Designing a minibinder against a Chloroflexota transcriptional repressor

A phenylalanine on a loop is the landmark of this site on a transcriptional repressor from Chloroflexota. Beside it lie a helix and the edge of a β-sheet. The starting design, a 71-residue minibinder, pairs its third strand with that edge and lays its helix alongside.

Target sequence: MSKDVTVDQMLSAFEAAGMRTTRPRRAMAEQLVAWGAKEKEFSSEDLWHAVQEKAPWVGRATAYRTVQLLQDLGFLDRVTFADGTERYHVVAAGHEHHHHLTCEMCHRIVPVEACIAPAAFEAMAQQSGFAISGHRLEIFGRCPDCQDDAHSC

Starting binder: SPKFEAYFEVKKLPGGRRVIEVIVRLGNVRVRLEVDAPGDVSPSAIYLLVRLIIREIRELVIAIAKELASQ

In silico complex, binder last:
Amino acid sequence: MSKDVTVDQMLSAFEAAGMRTTRPRRAMAEQLVAWGAKEKEFSSEDLWHAVQEKAPWVGRATAYRTVQLLQDLGFLDRVTFADGTERYHVVAAGHEHHHHLTCEMCHRIVPVEACIAPAAFEAMAQQSGFAISGHRLEIFGRCPDCQDDAHSC
Amino acid sequence: SPKFEAYFEVKKLPGGRRVIEVIVRLGNVRVRLEVDAPGDVSPSAIYLLVRLIIREIRELVIAIAKELASQ
């Protein structure tokens, strides 16, 4: 849809967080936007490798910190697999978006309509006495192509 | 038959932050929810919040299972 994340949106978020635009940050933002348009899942290591052609001076630690920052800023959803590996995908910078289910077999991302409404989080905060400042939701399952193994015989 | 399995953990993150992690599974659907928590939250408030989260995730997992079955 036309709600794809843009390079300028990511760079503006860096600036708002007190981090000026640099050549490494621009190169990484450009790569991430390209992956977002393709709905491609990636690791921090993938990002580091992908920018080496344009920006060989980008350190591995810089790529990892950038992924963490963008995840904290809401541009990336983190998916933690059972073996401990973390992968990410770029999320639209919109205020409403559908949740995604990650296939545990093939790691493909499948959109789902079901969600926990914001009002439910507000109710939980009220009932528990918590000030809920943020949350991260990860949904795993099997995509349609992998569901044959899920049927009971 | 598939059963709901649920557990939670309070994790410390770098920088002194704390996260309540709740994991719920029904069959092949697994949901992990992390909620940021202040460092001074009482255990009783945590347990209540966890019970409320599990209730909401149960509804979510049921909805997801219905959605997937309709494809």
């Amino acid at each position: 849809m036309s709600k794809d994340v843009t390079v300028d949106q990511m760079l503006s978020a860096f600036e708002a967080a007190g981090m000026r635009t640099t050549r490494p940050r621009r190169a990484m933002a450009e790569q991430l936007v390209a992956w977002g348009a393709k709905e491609k899942e990636f690791s921090s290591e993938d990002l580091w490798h992908a920018v080496q052609e344009k920006a060989p001076w980008v350190g591995r630690a810089t790529a990892y910190r950038t992924v963490q920052l963008l995840q904290d800023l809401g541009f990336l959803d983190r998916v933690t697999f059972a073996d401990g590996t973390e992968r990410y995908h770029v999320v639209a910078a919109g205020h409403e978006h559908h949740h995604h289910l990650t296939c545990e077999m093939c790691h493909r991302i499948v959109p789902v309509e079901a969600c926990i409404a914001p009002a439910a989080f507000e109710a939980m905060a009220q009932q528990s006495g918590f000030a809920i400042s943020g949350h991260r939701l990860e949904i795993f399952g099997r995509c349609p192509d992998c569901q044959d193994d899920a049927h009971s015989c | 038959s598939p059963k709901f399995e649920a557990y939670f953990e309070v994790k410390k993150l770098p920088g002194g932050r704390r996260v309540i992690e709740v994991i719920v599974r029904l069959g092949n659907v697994r949901v992990r929810l992390e909620v940021d928590a202040p460092g001074d939250v009482s255990p009783s408030a945590i347990y209540l919040l966890v019970r409320l989260i599990i209730r909401e995730i149960r509804e979510l997992v049921i909805a997801i299972a219905k959605e997937l079955a309709s494809q």

All structures and outcomes here are predictions from computer models of the two proteins together, not measurements. Each round makes one substitution in the baseline, the best binder so far.

Round 1. L60F enlarges a leucine on the binder's helix that rests against the target's Ala114, Cys115, Ile116 and Leu137. What is the call: keep, cut or indifferent? Result: Indifferent; predicted binding is flat. The ring retains those neighbors and adds the target's His99 and Ile139. Leucine apparently covers this hydrophobic patch well enough, and it stays.

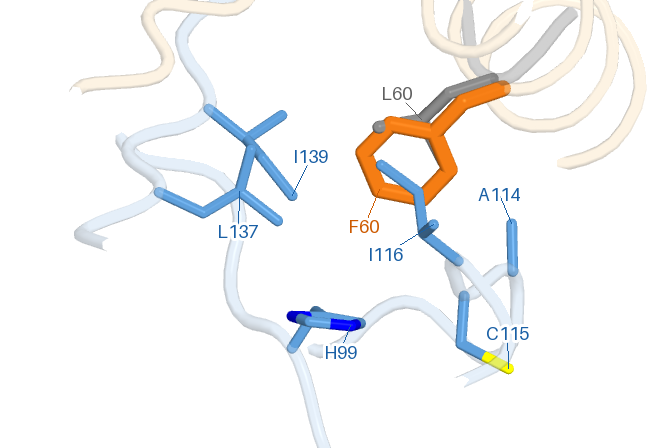
L60F among the target's His99, Ala114, Cys115, Ile116, Leu137 and Ile139, with the old side chain gray, the new one orange and target residues blue. These views use one predicted model apiece and draw its polar contacts as dashes; the description keeps to bonds found in a majority of the models.

Round 2. R30Y replaces an arginine on the binder's third strand that forms a salt bridge with the target's Glu104 and meets Phe140 through both backbone and side chain. Is predicted binding up, down or flat? Result: Down. Tyrosine keeps the Phe140 contacts and touches Glu104, but has no charge to pair with it, which probably accounts for the drop. Arg30 stays.

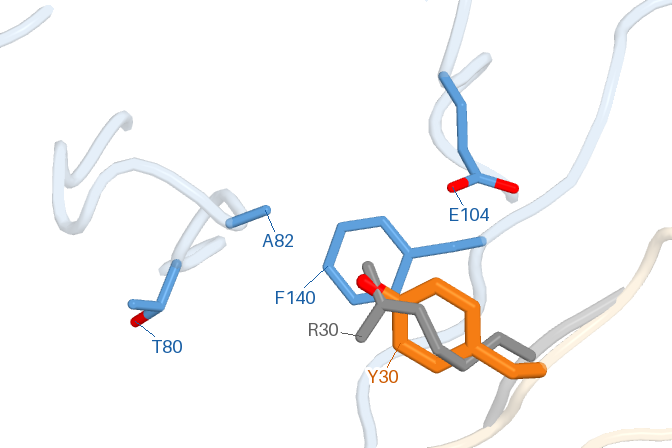
R30Y with the target's Glu104 and Phe140.

Round 3. The binder's Glu56, on the helix, leans on the target's Met124. If E56I were made, would predicted binding suffer? Result: Yes, severely. Isoleucine touches both Met124 and Ile116 of the target, while the binder's Asn28 slips off the target's Arg142. These contacts do not explain so large a loss. Perhaps a short, branched side chain fits worse than a flexible one with a polar tip. Glu56 stays.

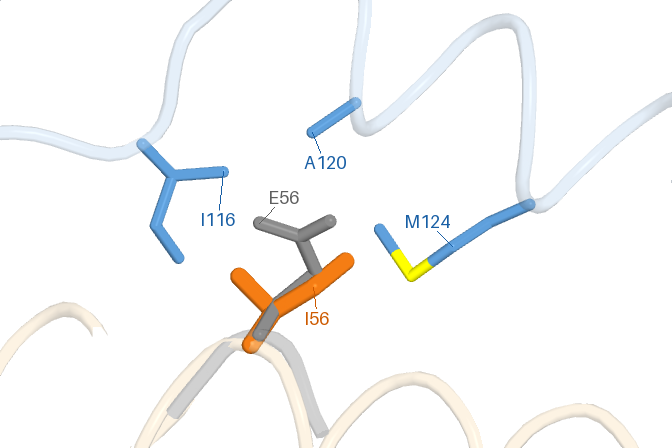
E56I with the target's Ile116, Ala120 and Met124.

Round 4. E34Q removes the charge from a binder strand residue whose backbone hydrogen-bonds to the target's Arg136. Is it predicted to strengthen or weaken binding? Result: Neither; predicted binding stays about the same. Glutamine makes the same bond, as one would expect of a main-chain interaction. The baseline keeps Glu34.

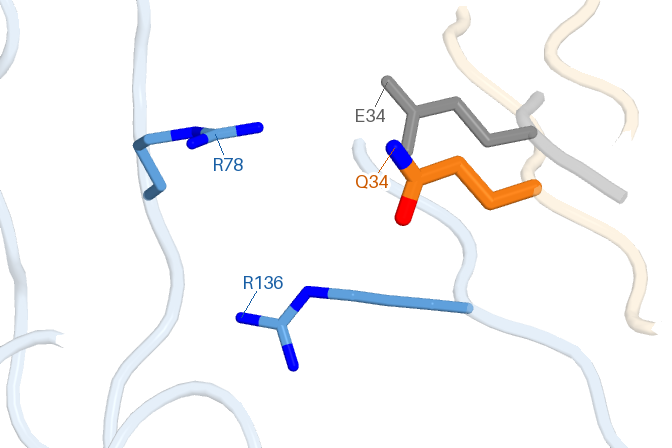
E34Q near the target's Arg78 and Arg136.

Round 5. Arg55, on the binder's helix, only grazes the target's Gln127. With R55Y, would the modeled binder hold on more firmly? Result: No, about as firmly as before. Tyrosine finds no lasting contact with the target, so this position seems to lie outside the working interface. The baseline is unchanged.

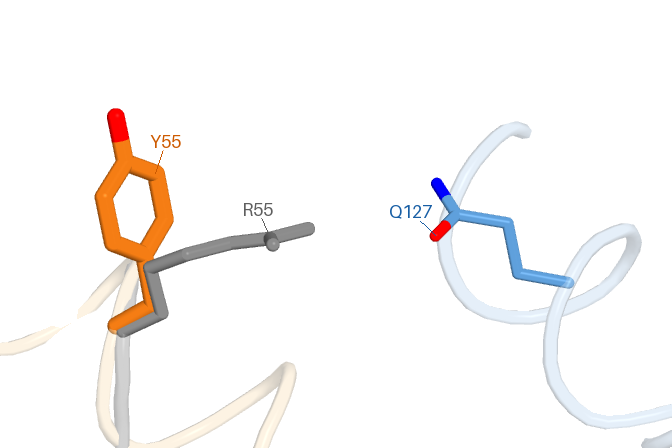
R55Y near the target's Gln127.

Round 6. L48I moves the branch point of a side chain on the binder's helix that sits against the target's Ser128. Is predicted binding increased, decreased or unchanged? Result: Unchanged. Isoleucine meets the same serine, whose small, polar side chain probably does little to distinguish the two isomers. Leu48 stays.

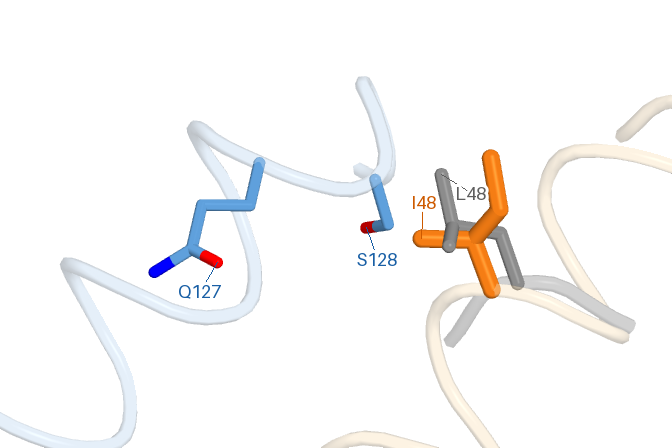
L48I with the target's Gln127 and Ser128.

Round 7. I20K puts a positive charge on the binder's second strand, where isoleucine touches the target's loop phenylalanine, Phe130. Keep, cut or indifferent? Result: Cut; predicted binding worsens. Lysine has no stable contact with the target, and the pose shifts: the binder's Arg30 and Glu56 gain contacts while its Asn28 leaves the target's Arg142. A charge may sit poorly among the nonpolar groups gathered around Phe130.

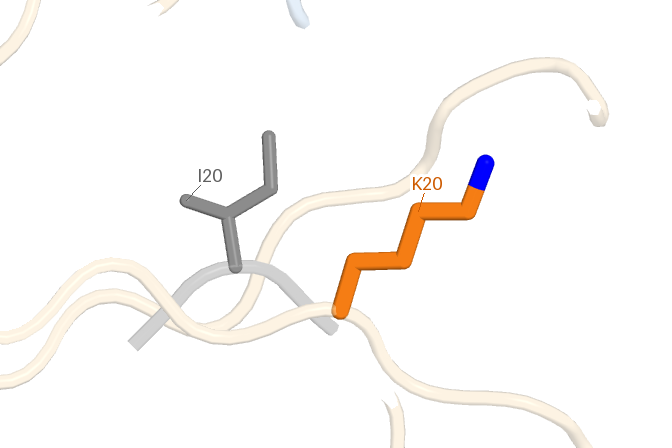
I20K, with the old binder laid onto the new pose and no target residue close enough to be drawn.

Round 8. L48Y places a large aromatic side chain where the binder's leucine meets the target's Ser128. Up, down or flat for predicted binding? Result: Flat. Tyrosine reaches the target's Gln127 as well, without benefit. Since leucine, isoleucine and tyrosine fare alike, this looks like a tolerant rim position. Leu48 again stays.

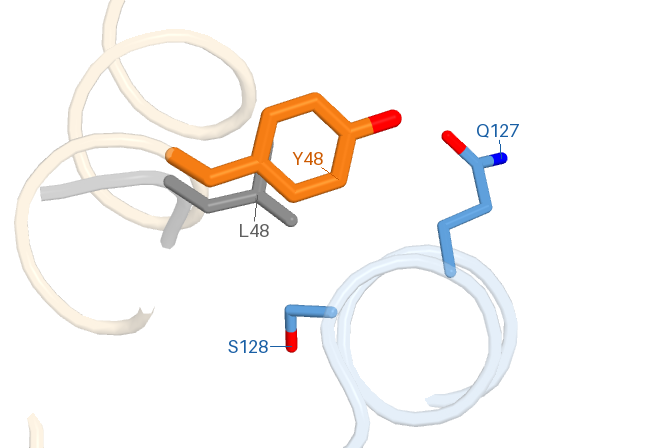
L48Y with the target's Gln127 and Ser128.

Round 9. The binder's Arg32, on the pairing strand, holds the target's Glu138 by a salt bridge and a backbone hydrogen bond. Would predicted binding suffer from R32P? Result: No, it would hold steady. The salt bridge goes, but a backbone bond survives and the ring lies against the target's Glu138 and Phe140. Proline usually disrupts strands; here its new packing may offset the cost. The baseline keeps Arg32.

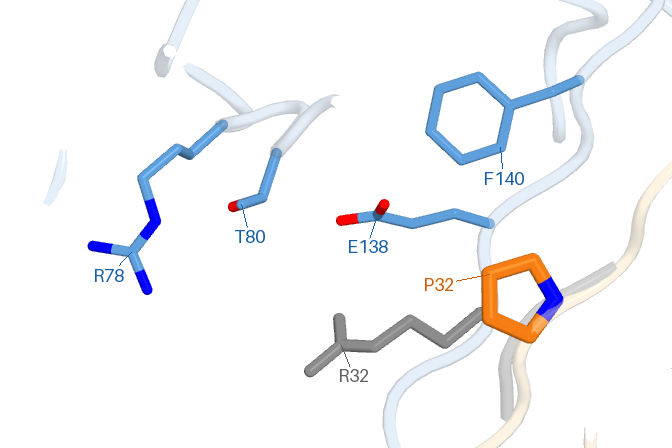
R32P with the target's Thr80, Glu138 and Phe140.

Round 10. E67R reverses a charge near the end of the binder's helix, where glutamate touches the target's Val112 and Glu113 and hydrogen-bonds to the backbone of Glu113 and Ala114. Is binding expected to strengthen or weaken? Result: It is predicted to weaken. Arginine merely brushes these residues, and the hydrogen bonds vanish. A carboxylate can accept bonds from backbone NH groups and arginine's side chain cannot, which likely matters more than the nearby negative charge of Glu113. Glu67 stays.

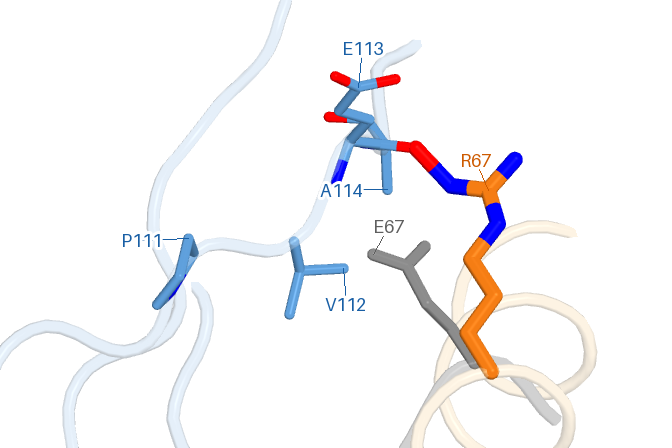
E67R with the target's Val112, Glu113 and Ala114.

Round 11. I20E brings a negative charge to the binder position that touches the target's Phe130. Would the modeled grip be firmer? Result: No, less firm. Glutamate still touches the ring, and the binder's Asp36 gains hydrogen bonds to the target's Ser133, though the binder's Asn28 again loses the target's Arg142. With both charges faring worse, the likely issue is the nonpolar environment of position 20 more than its contact with Phe130. Ile20 stays.

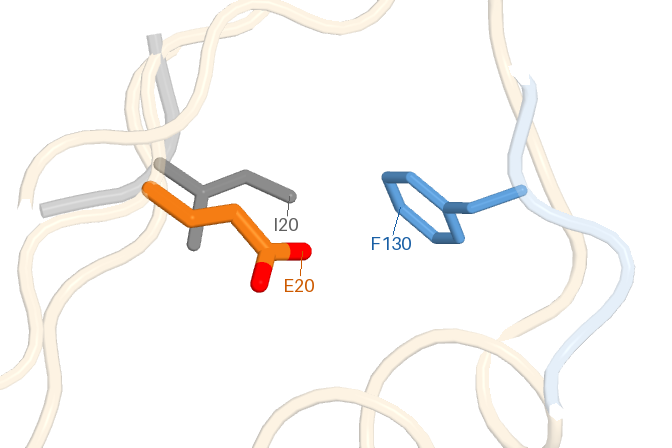
I20E with the target's Phe130.

Round 12. I57M puts a longer, unbranched side chain at a binder helix position that scarcely reaches the target's Ile116. How is predicted binding classed: increased, decreased or unchanged? Result: Increased. Methionine also only skims Ile116, so direct contact does not explain the gain. Elsewhere, the binder's Leu68 meets the target's Leu101, and the binder's Pro38 touches the target's Phe130 while Ile20 lets go. Methionine may help the helix settle differently. I57M enters the baseline.

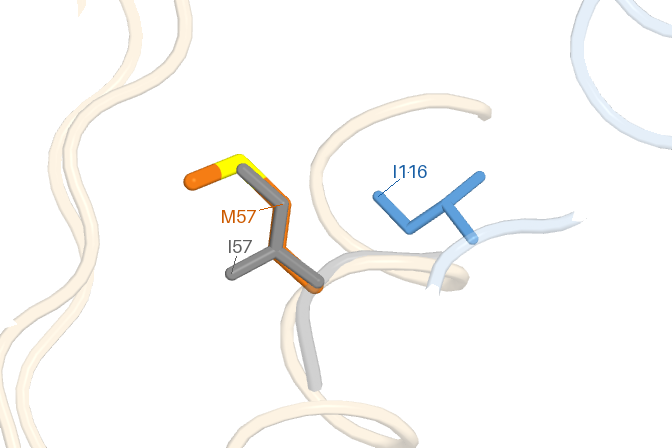
I57M near the target's Ile116.

Round 13. L68F enlarges the leucine near the end of the binder's helix that now rests on the target's Leu101. Is this one to keep, to cut, or a matter of indifference? Result: Indifferent; predicted binding is flat. Phenylalanine adds the target's Val110 and Val112, but as at position 60, broader hydrophobic contact brings no clear gain. The baseline remains the I57M binder.

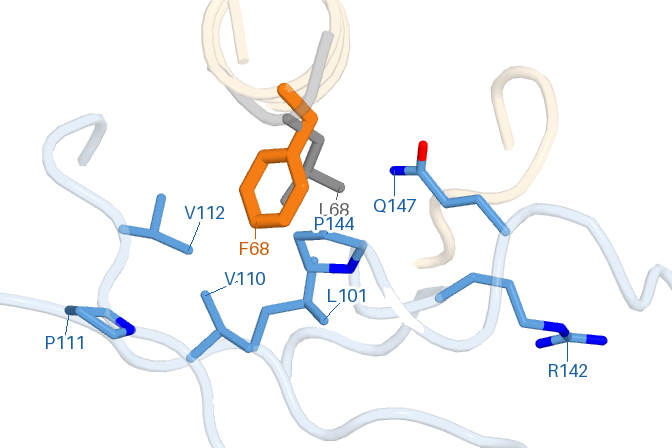
L68F with the target's Leu101, Val110 and Val112.

Round 14. L68M offers the target's Leu101 a more flexible partner than the binder's leucine. Does predicted binding go up, go down or stay flat? Result: Flat. Methionine keeps that contact, and its backbone hydrogen-bonds to the target's Gln147. All three nonpolar side chains seem adequate here, and Leu68 stays.

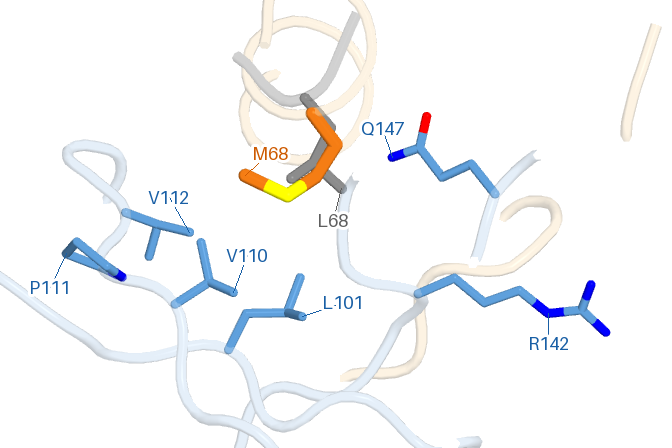
L68M with the target's Leu101 and Gln147.

Round 15. The binder's Asn28, in a loop, lies against the target's Arg142. If N28D gave it a negative charge, would predicted binding suffer? Result: No, it would hold steady. Aspartate keeps the contact and adds a salt bridge. Such a pair may gain little at the edge of an interface, where water competes for both charges. Asn28 stays.

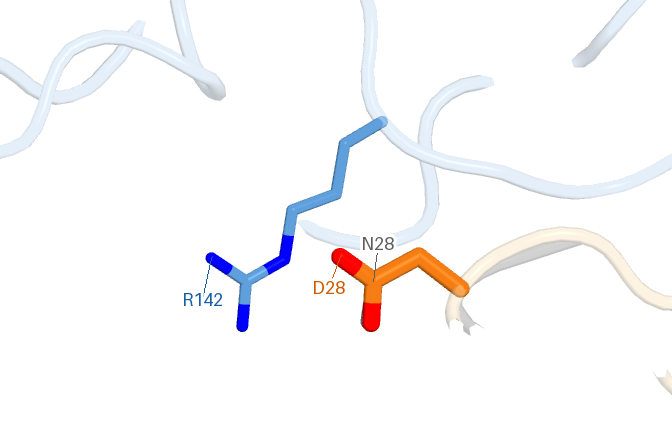
N28D with the target's Arg142.

Round 16. R30L puts a nonpolar side chain in place of the binder arginine that pairs with the target's Glu104 and lies on Phe140. Is it predicted to strengthen or weaken binding? Result: Weaken. Leucine preserves the Phe140 contacts but loses the salt bridge, and although the binder's Arg25 takes up Glu104, that does not make up the loss. Together with R30Y, this suggests the positive charge is best supplied from position 30. Arg30 stays.

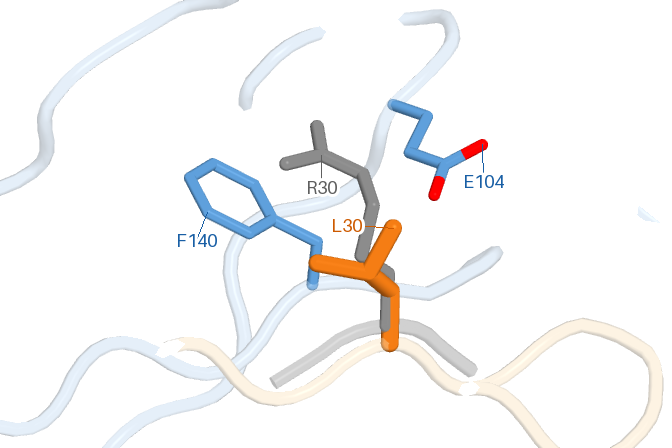
R30L with the target's Glu104 and Phe140.

Round 17. Pro38 ends the binder's pairing strand and touches the target's Phe130. Would P38K give a firmer predicted hold? Result: Yes, firmer. Lysine gives up that contact but forms a backbone hydrogen bond with the target's Ala131, extending the strand pairing. The gain may come from restoring the backbone NH that proline lacks, more than from the charge. The binder's Glu56 also gains the target's Ile116 and Ala120, while its Glu34 loses a salt bridge to the target's Arg136. P38K joins I57M in the baseline.

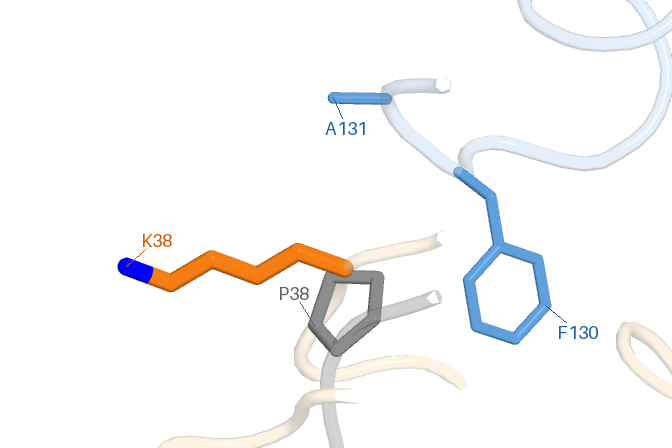
P38K with the target's Phe130 and Ala131.

Round 18. D36Y replaces a binder strand residue whose backbone hydrogen-bonds to the target's Ser133 and Gly134. Is predicted binding increased, decreased or unchanged? Result: Unchanged. Tyrosine retains these bonds, adds another to Ser133, and lies against the target's Gly134 and His135. As at position 34, the main chain seems to do the work. Asp36 stays.

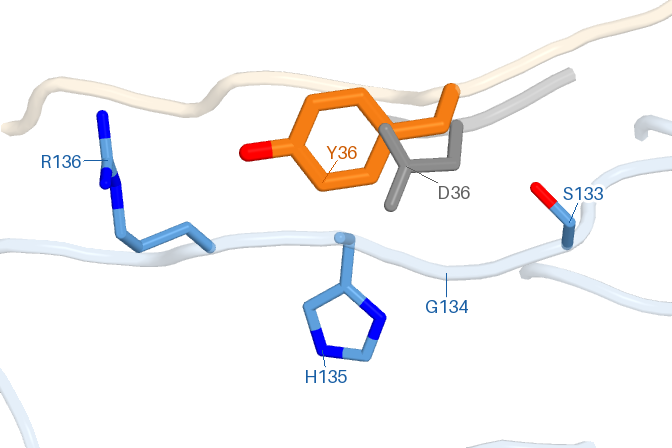
D36Y with the target's Ser133, Gly134 and His135.

The best design overall is I57M/P38K, predicted to bind far better than the starting binder.

Final binder: SPKFEAYFEVKKLPGGRRVIEVIVRLGNVRVRLEVDAKGDVSPSAIYLLVRLIIREMRELVIAIAKELASQ

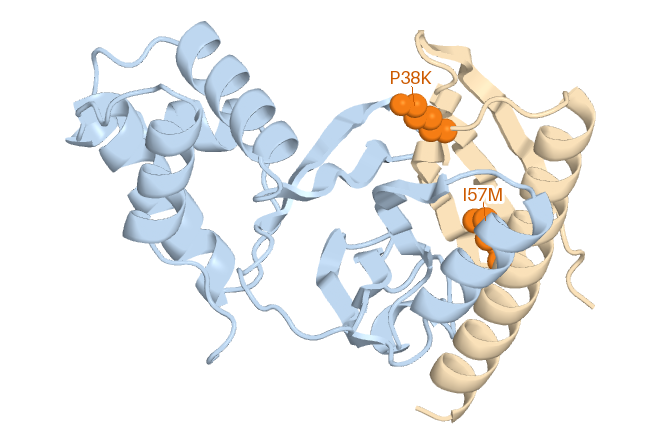
The whole final complex, with the target pale blue, the binder pale orange and the side chains that differ from the start as orange spheres.

What does this target want? The predictions favor a binder strand that pairs with its sheet edge from Phe140 to Ala131, through binder positions 30, 32, 34, 36 and 38. Side chains can vary at 32, 34 and 36, while position 38 does better with lysine than proline, probably for its backbone NH.

The modeled hydrophobic contacts come from the binder's Val31, Leu33, Val35, Leu60 and Ile64 on the target's Phe121, Ile132, Leu137 and Ile139. The binder's Ala37, Val41, Ile46 and Leu49 surround the target's Phe130, and its Leu52 and Ile53 cover the target's Met124. Of these, only Leu60 is tested by substitution.

Elsewhere on the binder, the predictions favor arginine at 30 for the target's Glu104, glutamate at 67 for the target backbone at Glu113 and Ala114, glutamate at 56 and methionine at 57. They argue against a charge at 20, uncharged replacements at 30, arginine at 67 and, most strongly, isoleucine at 56. Aromatic rings at 48, 55, 60 or 68, or an added salt bridge at 28, bring no predicted advantage.